# Shaping a minibinder against a LuxR family regulator

How can a helix cover greasy side chains on its target while also accommodating the positive charges beside them? That is the problem posed by this site on a LuxR family transcriptional regulator from Collinsella, where tyrosine and small aliphatic residues lie among arginines and lysine. The structures and binding effects described here may be plausible, but all are computed and none is measured.

The target sequence, which may be one domain of the protein: MVEAAEPTSDERLDAFVVTFELTERERDILEALVASHESVQDIAATLFLSRSTLYRHIASINKKTGAVSRVALINFFWSWTPQD

The starting minibinder, 94 residues long: HASPSNRRDARIILAIFAPFKAALLSLKQQVEENPTGLSDELLDEIEQAIAMVEEYYEEVERRPPTRRRVRAWWRAVRGIGLVIADLARRVAAQ

The two are predicted to dock like this:
């Protein structure tokens, strides 16, 4: 018998991206933000982005989701469930 | 619909975001001039707040100010204002 389970982080991420209409670049950035406690500097280096470009992508994700800070975005992501 | 009231609110919201950016740039300068062990974290958060202000400023300039958008923009003004106040307290405490 298959129980209804919590979505994996990948399943949550995919549903979140569709729901909030994130771009592929924004998906990669959100994935990095929620996967670890890395600094913006480290995430930017990993993704081959300038810090200013990364900040603008985070701002775009925040705008699409209604979050107003990185901490609020991460907390919203983990508390959000895929479904209406 | 972009009613005259919504267009007025959009103008006011743009007028608020300009001093928000100026305040954040001032906080950035204060941190850069007096570095501590917390400065990298503060600069990171200040830069993110600046990017948030710029994203909303561009949206308010570009998009028709419908009632739903104006309400969302006012929420952003309030949220970003609280972030700036928190950053100001933390910069003063370092």
């Amino acid at each position: 018998m298959v129980e209804a389970a919590e979505p994996t982080s990948d399943e949550r991420l995919d549903a979140f991206v569709v729901t909030f209409e994130l771009t592929e670049r924004e998906r990669d950035i959100l994935e990095a933000l929620v996967a670890s406690h890395e600094s913006v500097q480290d995430i930017a280096a990993t993704l081959f982005l300038s810090r200013s470009t990364l900040y603008r992508h985070i701002a775009s994700i925040n705008k699409k989701t209604g979050a107003v800070s990185r901490v609020a975005l991460i907390n919203f992501f983990w508390s959000w469930t895929p479904q209406d | 619909h972009a009613s005259p009231s919504n267009r007025r609110d959009a103008r006011i919201i743009l007028a608020i975001f300009a001093p928000f950016k100026a305040a954040l740039l001032s906080l950035k300068q204060q941190v850069e001039e007096n570095p501590t062990g917390l400065s990298d974290e503060l600069l990171d958060e200040i830069e993110q707040a600046i990017a948030m202000v710029e994203e909303y400023y561009e949206e308010v300039e570009r998009r028709p100010p419908t009632r739903r958008r104006v309400r969302a923009w006012w929420r952003a003004v309030r949220g970003i204002g609280l972030v700036i106040a928190d950053l100001a307290r933390r910069v003063a405490a370092q």

The binder meets the site with its second helix. Its Asp44, Glu47 and Ala51 gather around target Tyr55, and its Met52 lies against target Ala59, Asn62 and Val68. Farther along, binder Glu54, Glu55, Tyr56, Glu58 and Glu59 face the basic patch of target Arg56 and Lys63. Each design below is made from the best one so far, the incumbent, and compared with it.

## 1. Position 54

What follows from changing glutamate 54 to aspartate? Predicted affinity is lower. Binder Glu54 forms a salt bridge with target Arg56, whereas the variant cannot be placed reliably on the target. Aspartate keeps the charge but is one carbon shorter, so it may lack the reach.

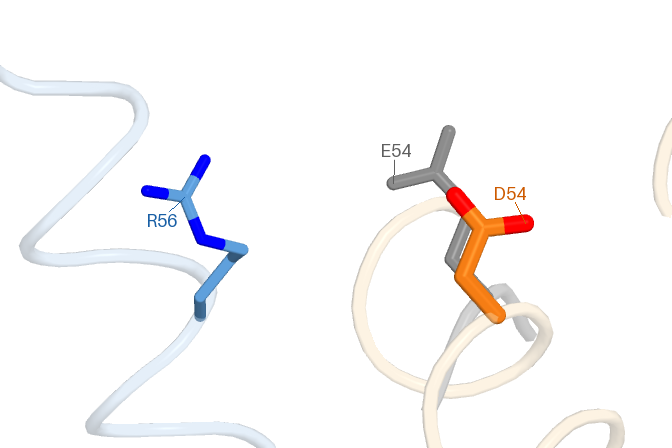
Glutamate 54 to aspartate near target Arg56, with the old side chain gray, the new one orange and target residues blue. Each close-up shows one of several predicted models, with close polar atoms joined by dashes; some don't hold up in repeat predictions, and the text doesn't count them.

## 2. Positions 44 and 59

How does aspartate 44 to glutamine fare alongside glutamate 59 to tryptophan? The design comes out behind in the prediction. In the incumbent, Asp44 touches target Val40 and hydrogen-bonds to target Tyr55, while Glu59 pairs with target Lys63. Losing either acid could matter, but the variant's binding mode is too uncertain to say which does.

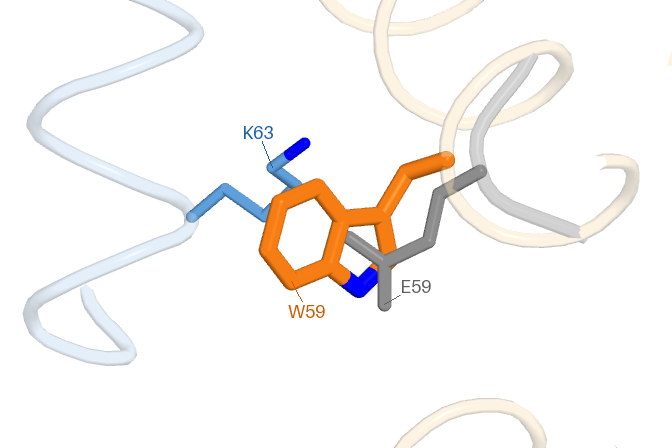
Glutamate 59 to tryptophan beside target Lys63, with the variant laid onto the incumbent's pose.

## 3. Positions 44 and 47

What if aspartate 44 to glutamine comes with glutamate 47 to tyrosine? This is expected to be a weaker binder. Both original acids contact target Tyr55, and no dependable pose emerges for their replacements. Larger side chains may crowd that ring, though neither mutation is tested alone.

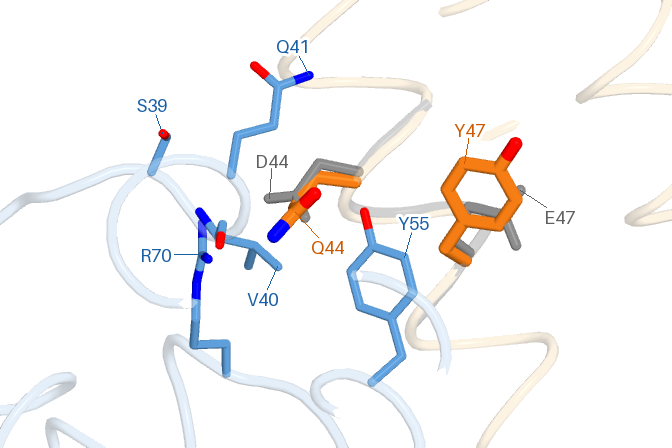
Aspartate 44 to glutamine and glutamate 47 to tyrosine, overlaid on the incumbent's pose near target Val40, Tyr55 and Arg70.

## 4. Positions 51 and 58

What do alanine 51 to aspartate and glutamate 58 to serine do together? They are predicted to destabilize the complex. Binder Ala51 rests on target Tyr55, and binder Glu58 forms a salt bridge with target Arg56. The variant's placement is unclear, but pressing a charge against the ring and removing an ion pair are both plausible costs.

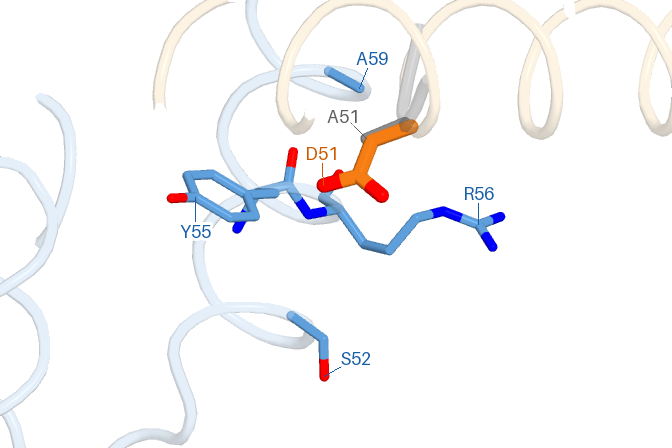
Alanine 51 to aspartate, overlaid on the incumbent's pose among target Ser52, Tyr55, Arg56 and Ala59.

## 5. Position 55

How does the complex respond to glutamate 55 to valine? Predicted affinity is much higher, and this design becomes the incumbent. Binder Glu55 forms salt bridges with target Arg56 and Lys63 and lies against target Ala59 and Ser60. Val55 gives up the bridges and nestles against Ala59 and Lys63, while binder Asp44 gains packing on target Tyr55.

A likely explanation is that this spot is partly buried. Stripping water from a carboxylate can cost more than its salt bridges repay, whereas valine suits alanine's methyl group and the hydrocarbon stem of lysine.

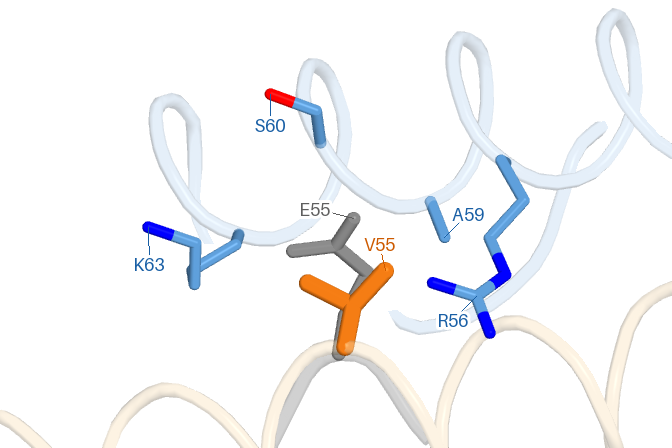
Glutamate 55 to valine among target Arg56, Ala59, Ser60 and Lys63.

## 6. Positions 56 and 83

With Val55 carried forward, what comes of tyrosine 56 to glutamine plus valine 83 to methionine? The design falls far behind in the prediction. Binder Tyr56 leans on target Lys63, and Val83, on the binder's third helix, only grazes target Val68. Lost aromatic packing or methionine's extra length might be responsible, but there is no trustworthy pose to tell us.

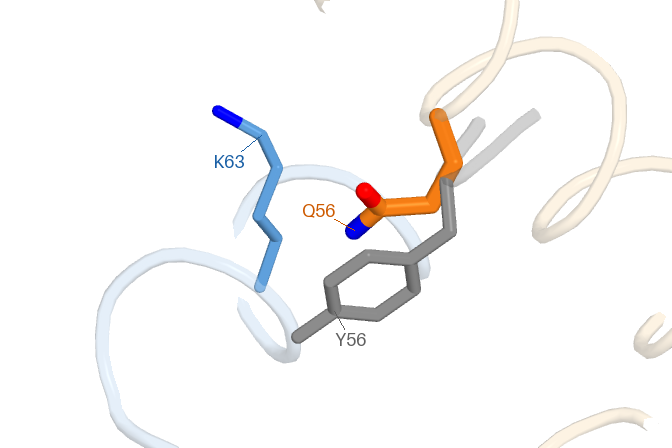
Tyrosine 56 to glutamine beside target Lys63.

## 7. Position 56

What is the effect of tyrosine 56 to tryptophan? The result is expected to be a much weaker binder. Tryptophan lies against target Lys63 as tyrosine does, and binder Val55 even gains a contact with target Arg56. The contacts do not explain this loss.

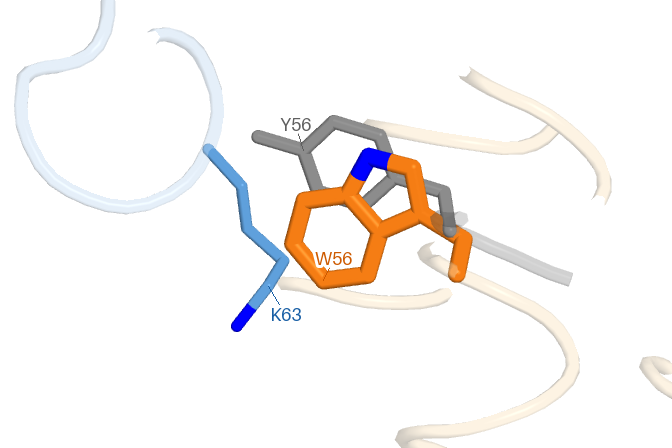
Tyrosine 56 to tryptophan next to target Lys63.

## 8. Position 59

Where does glutamate 59 to asparagine leave the design? Predicted affinity is far lower. Binder Glu59 both lies along target Lys63 and pairs with its charge, while the variant finds no convincing placement. Asparagine is shorter and neutral, so this single mutation suggests that reach, charge or both matter here.

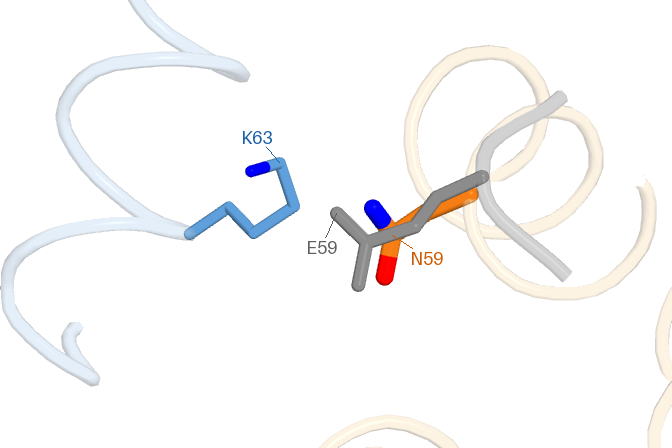
Glutamate 59 to asparagine near target Lys63.

## 9. Positions 54 and 56

How do glutamate 54 to isoleucine and tyrosine 56 to valine combine? They are predicted to destabilize the complex greatly. The binder loses the acid that pairs with target Arg56 and the ring that covers target Lys63, and its new pose is unresolved. These compact, branched replacements may be unable to reach either partner well.

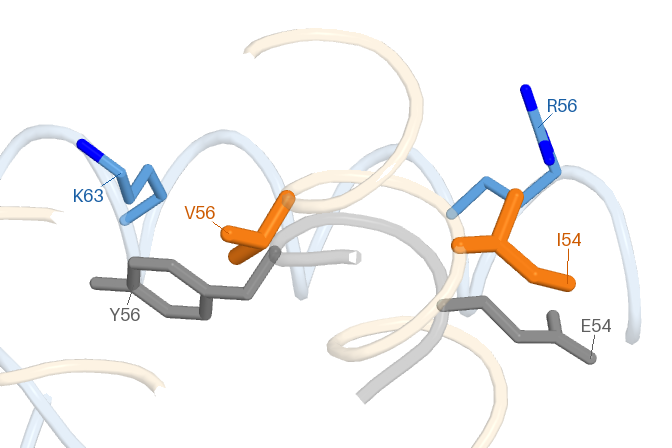
Glutamate 54 to isoleucine and tyrosine 56 to valine, with target Arg56 and Lys63.

## 10. Positions 55 and 56

What about valine 55 to leucine with tyrosine 56 to aspartate? This pair comes out behind in the prediction. Binder Leu55 keeps valine's partners and adds target Ser60, while binder Asp56 trades ring packing for a salt bridge with target Lys63.

Elsewhere in the binder, Gln48 gains a hydrogen bond to the backbone of target Arg70, but Met52 leaves target Asn62 and Glu59 stops packing against Lys63. The new polar contacts may not repay the lost packing.

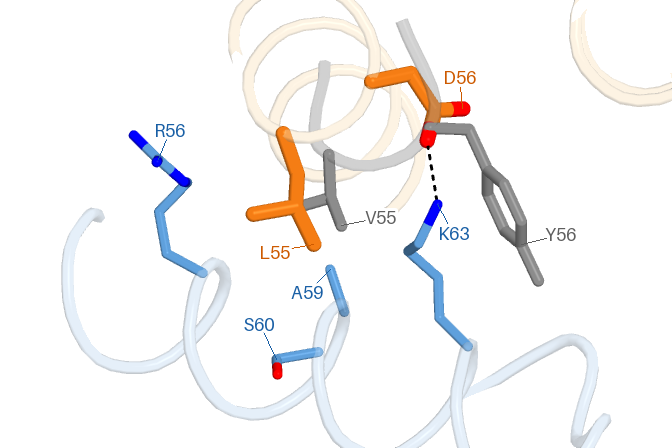
Valine 55 to leucine and tyrosine 56 to aspartate among target Arg56, Ala59, Ser60 and Lys63.

## 11. Positions 48 and 59

What happens with glutamine 48 to tyrosine and glutamate 59 to tyrosine? A far weaker binder is expected. In the incumbent, Gln48 fits against target Tyr55 and Arg70, and Glu59 pairs with target Lys63. The variant has no reliable pose. Losing the acid could suffice, as design 8 suggests, although a ring at position 48 may also be too bulky.

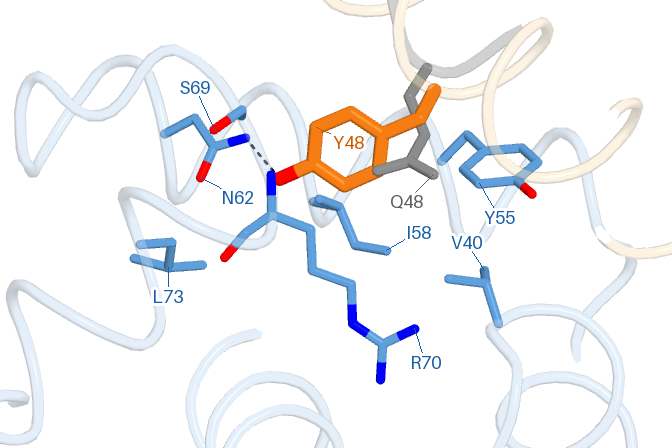
Glutamine 48 to tyrosine near target Tyr55, Ile58, Asn62 and Arg70.

## 12. Positions 47 and 54

How does glutamate 47 to lysine fare with glutamate 54 to isoleucine? Predicted affinity drops sharply. Binder Lys47 still touches target Tyr55 but brings a positive charge near target Arg51, and binder Ile54 merely brushes target Arg56 where glutamate forms a salt bridge.

Binder Asp44 also switches its ion pair from target Arg70 to Arg51 and loses its packing on Tyr55. Repulsion and the missing bridge to Arg56 may both contribute.

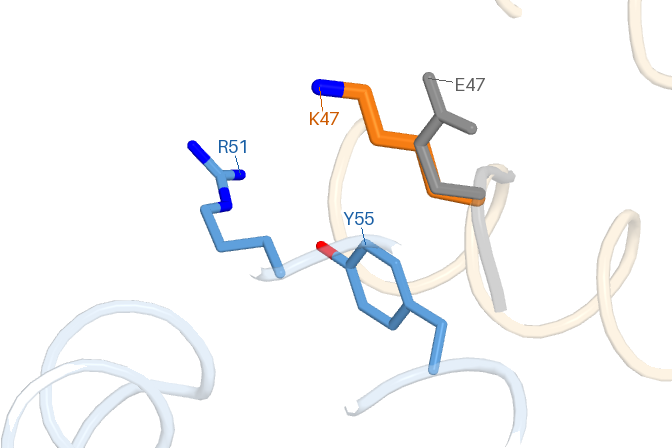
Glutamate 47 to lysine beside target Arg51 and Tyr55.

## 13. Positions 47 and 56

What results from glutamate 47 to arginine plus tyrosine 56 to aspartate? The design ends up far behind in the prediction. The binder shifts: its residue 47 leaves target Tyr55 without finding a steady partner, and its residue 56 exchanges target Lys63 for a salt bridge with target Arg25 and a hydrogen bond to target His57.

Binder Asp44 loses its packing on Tyr55 and its bridge to target Arg70, and binder Met52 loses target Asn62. The new contacts apparently fail to make up for the old arrangement.

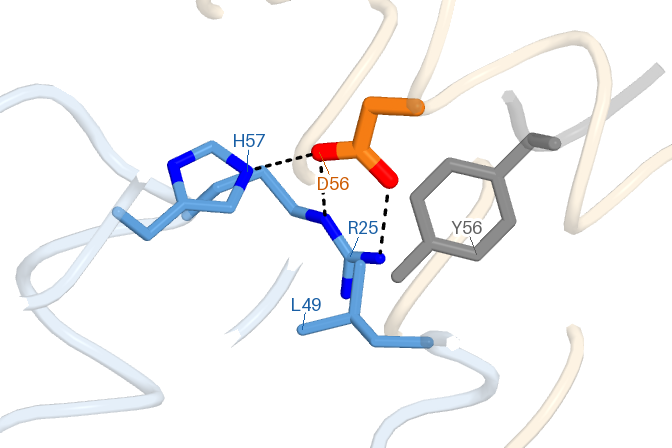
Tyrosine 56 to aspartate near target Arg25, Leu49 and His57, with the incumbent laid onto the new pose.

## 14. Positions 48 and 56

What do glutamine 48 to valine and tyrosine 56 to glutamine bring? They are predicted to stabilize the complex, and both join Val55 in the new incumbent. Binder Val48 keeps contact with target Tyr55 and meets target Ile58 in place of Arg70, while binder Gln56 still lies against target Lys63.

Binder Val83 now settles on target Val68, although Asp44, Met52 and Val55 lose their respective contacts with target Arg70, Asn62 and Ala59. A better nonpolar fit at position 48 is a reasonable inference, but neither mutation is isolated.

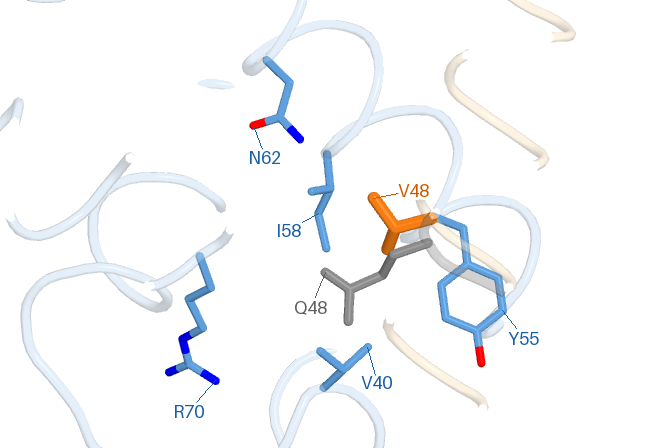
Glutamine 48 to valine among target Val40, Tyr55, Ile58, Asn62 and Arg70.

## 15. Positions 48 and 56

How does valine 48 to tyrosine do with glutamine 56 to tyrosine? Predicted affinity is much lower. Binder Val48 sits against target Tyr55 and Ile58, and Gln56 against target Lys63, but their replacements cannot be located with confidence. Because Tyr56 is present in earlier incumbents, suspicion falls on the bulk of the ring at position 48.

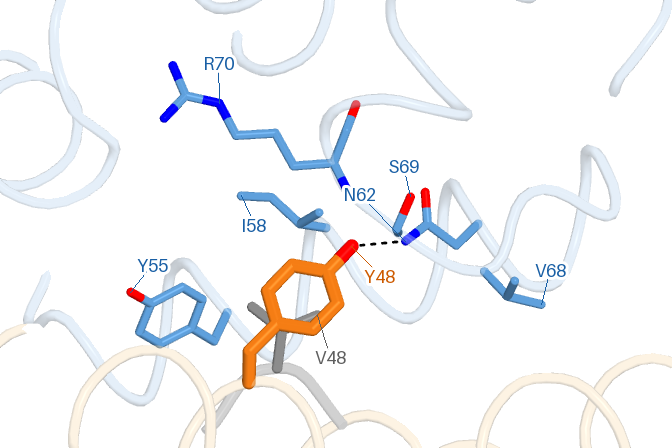
Valine 48 to tyrosine near target Tyr55, Ile58, Val68 and Arg70.

## 16. Positions 44 and 48

What comes of aspartate 44 to phenylalanine with valine 48 to alanine? The pair is predicted to destabilize the complex severely. Phenylalanine cannot make binder Asp44's hydrogen bond to target Tyr55, and alanine offers less surface than valine to that ring and to target Ile58. Either could hurt, and no clear binding mode emerges to separate them.

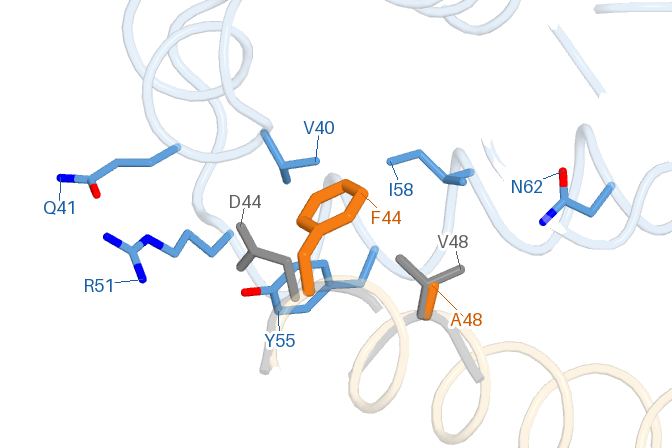
Aspartate 44 to phenylalanine and valine 48 to alanine, overlaid on the incumbent's pose near target Val40, Tyr55 and Ile58.

## 17. Positions 52 and 56

Where do methionine 52 to leucine and glutamine 56 to tyrosine lead? The design is expected to be a stronger binder and becomes the incumbent. Binder Leu52 keeps methionine's contacts with target Ala59 and Val68 and adds target Asn62 and Lys63. Binder Tyr56 takes over glutamine's contact with Lys63, and binder Val55 gains packing there too.

Binder Ala51 and Glu54 both lose contact with target Arg56. Closer packing around Lys63 may outweigh that, though the credit cannot be divided between the mutations.

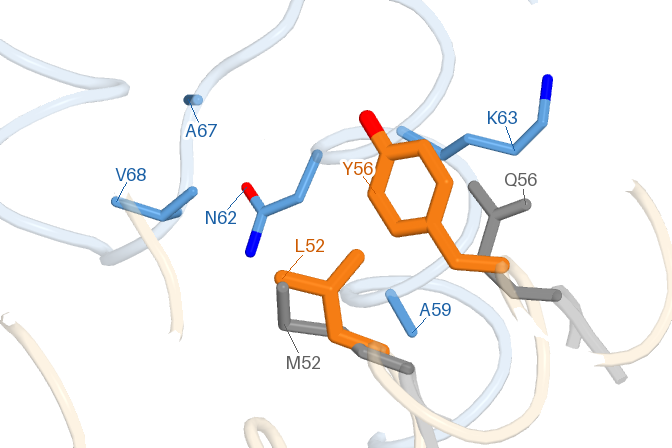
Methionine 52 to leucine and glutamine 56 to tyrosine among target Ala59, Asn62, Lys63 and Val68.

## What this target asks of a binder

Design 17 is the best overall, with predicted affinity far above that of the start and a confidently modelled interface. It carries glutamine 48 to valine, methionine 52 to leucine and glutamate 55 to valine.

Its sequence: HASPSNRRDARIILAIFAPFKAALLSLKQQVEENPTGLSDELLDEIEVAIALVEVYYEEVERRPPTRRRVRAWWRAVRGIGLVIADLARRVAAQ

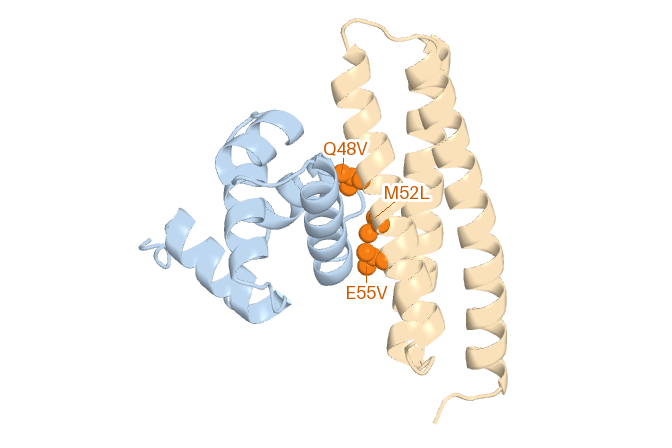
The final complex, with the target pale blue, the binder pale orange and side chains that differ from the start as orange spheres.

The predictions favor a stripe of medium-sized aliphatic side chains along the binder's second helix: Val48 against target Tyr55 and Ile58, Leu52 across target Ala59, Asn62, Lys63 and Val68, and Val55 against Lys63. The evidence is cleanest at position 55, where valine alone outperforms a salt-bridging glutamate. Small binder Ala51 adds contact with target Tyr55, and binder Val83 reaches target Val68 from the third helix.

At the ends of this stripe, the predictions favor acids. Binder Asp44 hydrogen-bonds to target Tyr55, Glu47 lies against the same ring, and Glu59 pairs with target Lys63. Binder position 56 also packs along that lysine, with tyrosine or, alongside Val48, glutamine.

Tryptophan at 56, asparagine at 59 and aspartate at 54 each lower predicted affinity on their own. Positive charge at 47, tyrosine at 48, aspartate at 56 and replacement of Asp44 also look best avoided, though that evidence comes from paired mutations. Overall, the predictions favor snug nonpolar packing in the middle of the interface, with acidic side chains kept at its edges.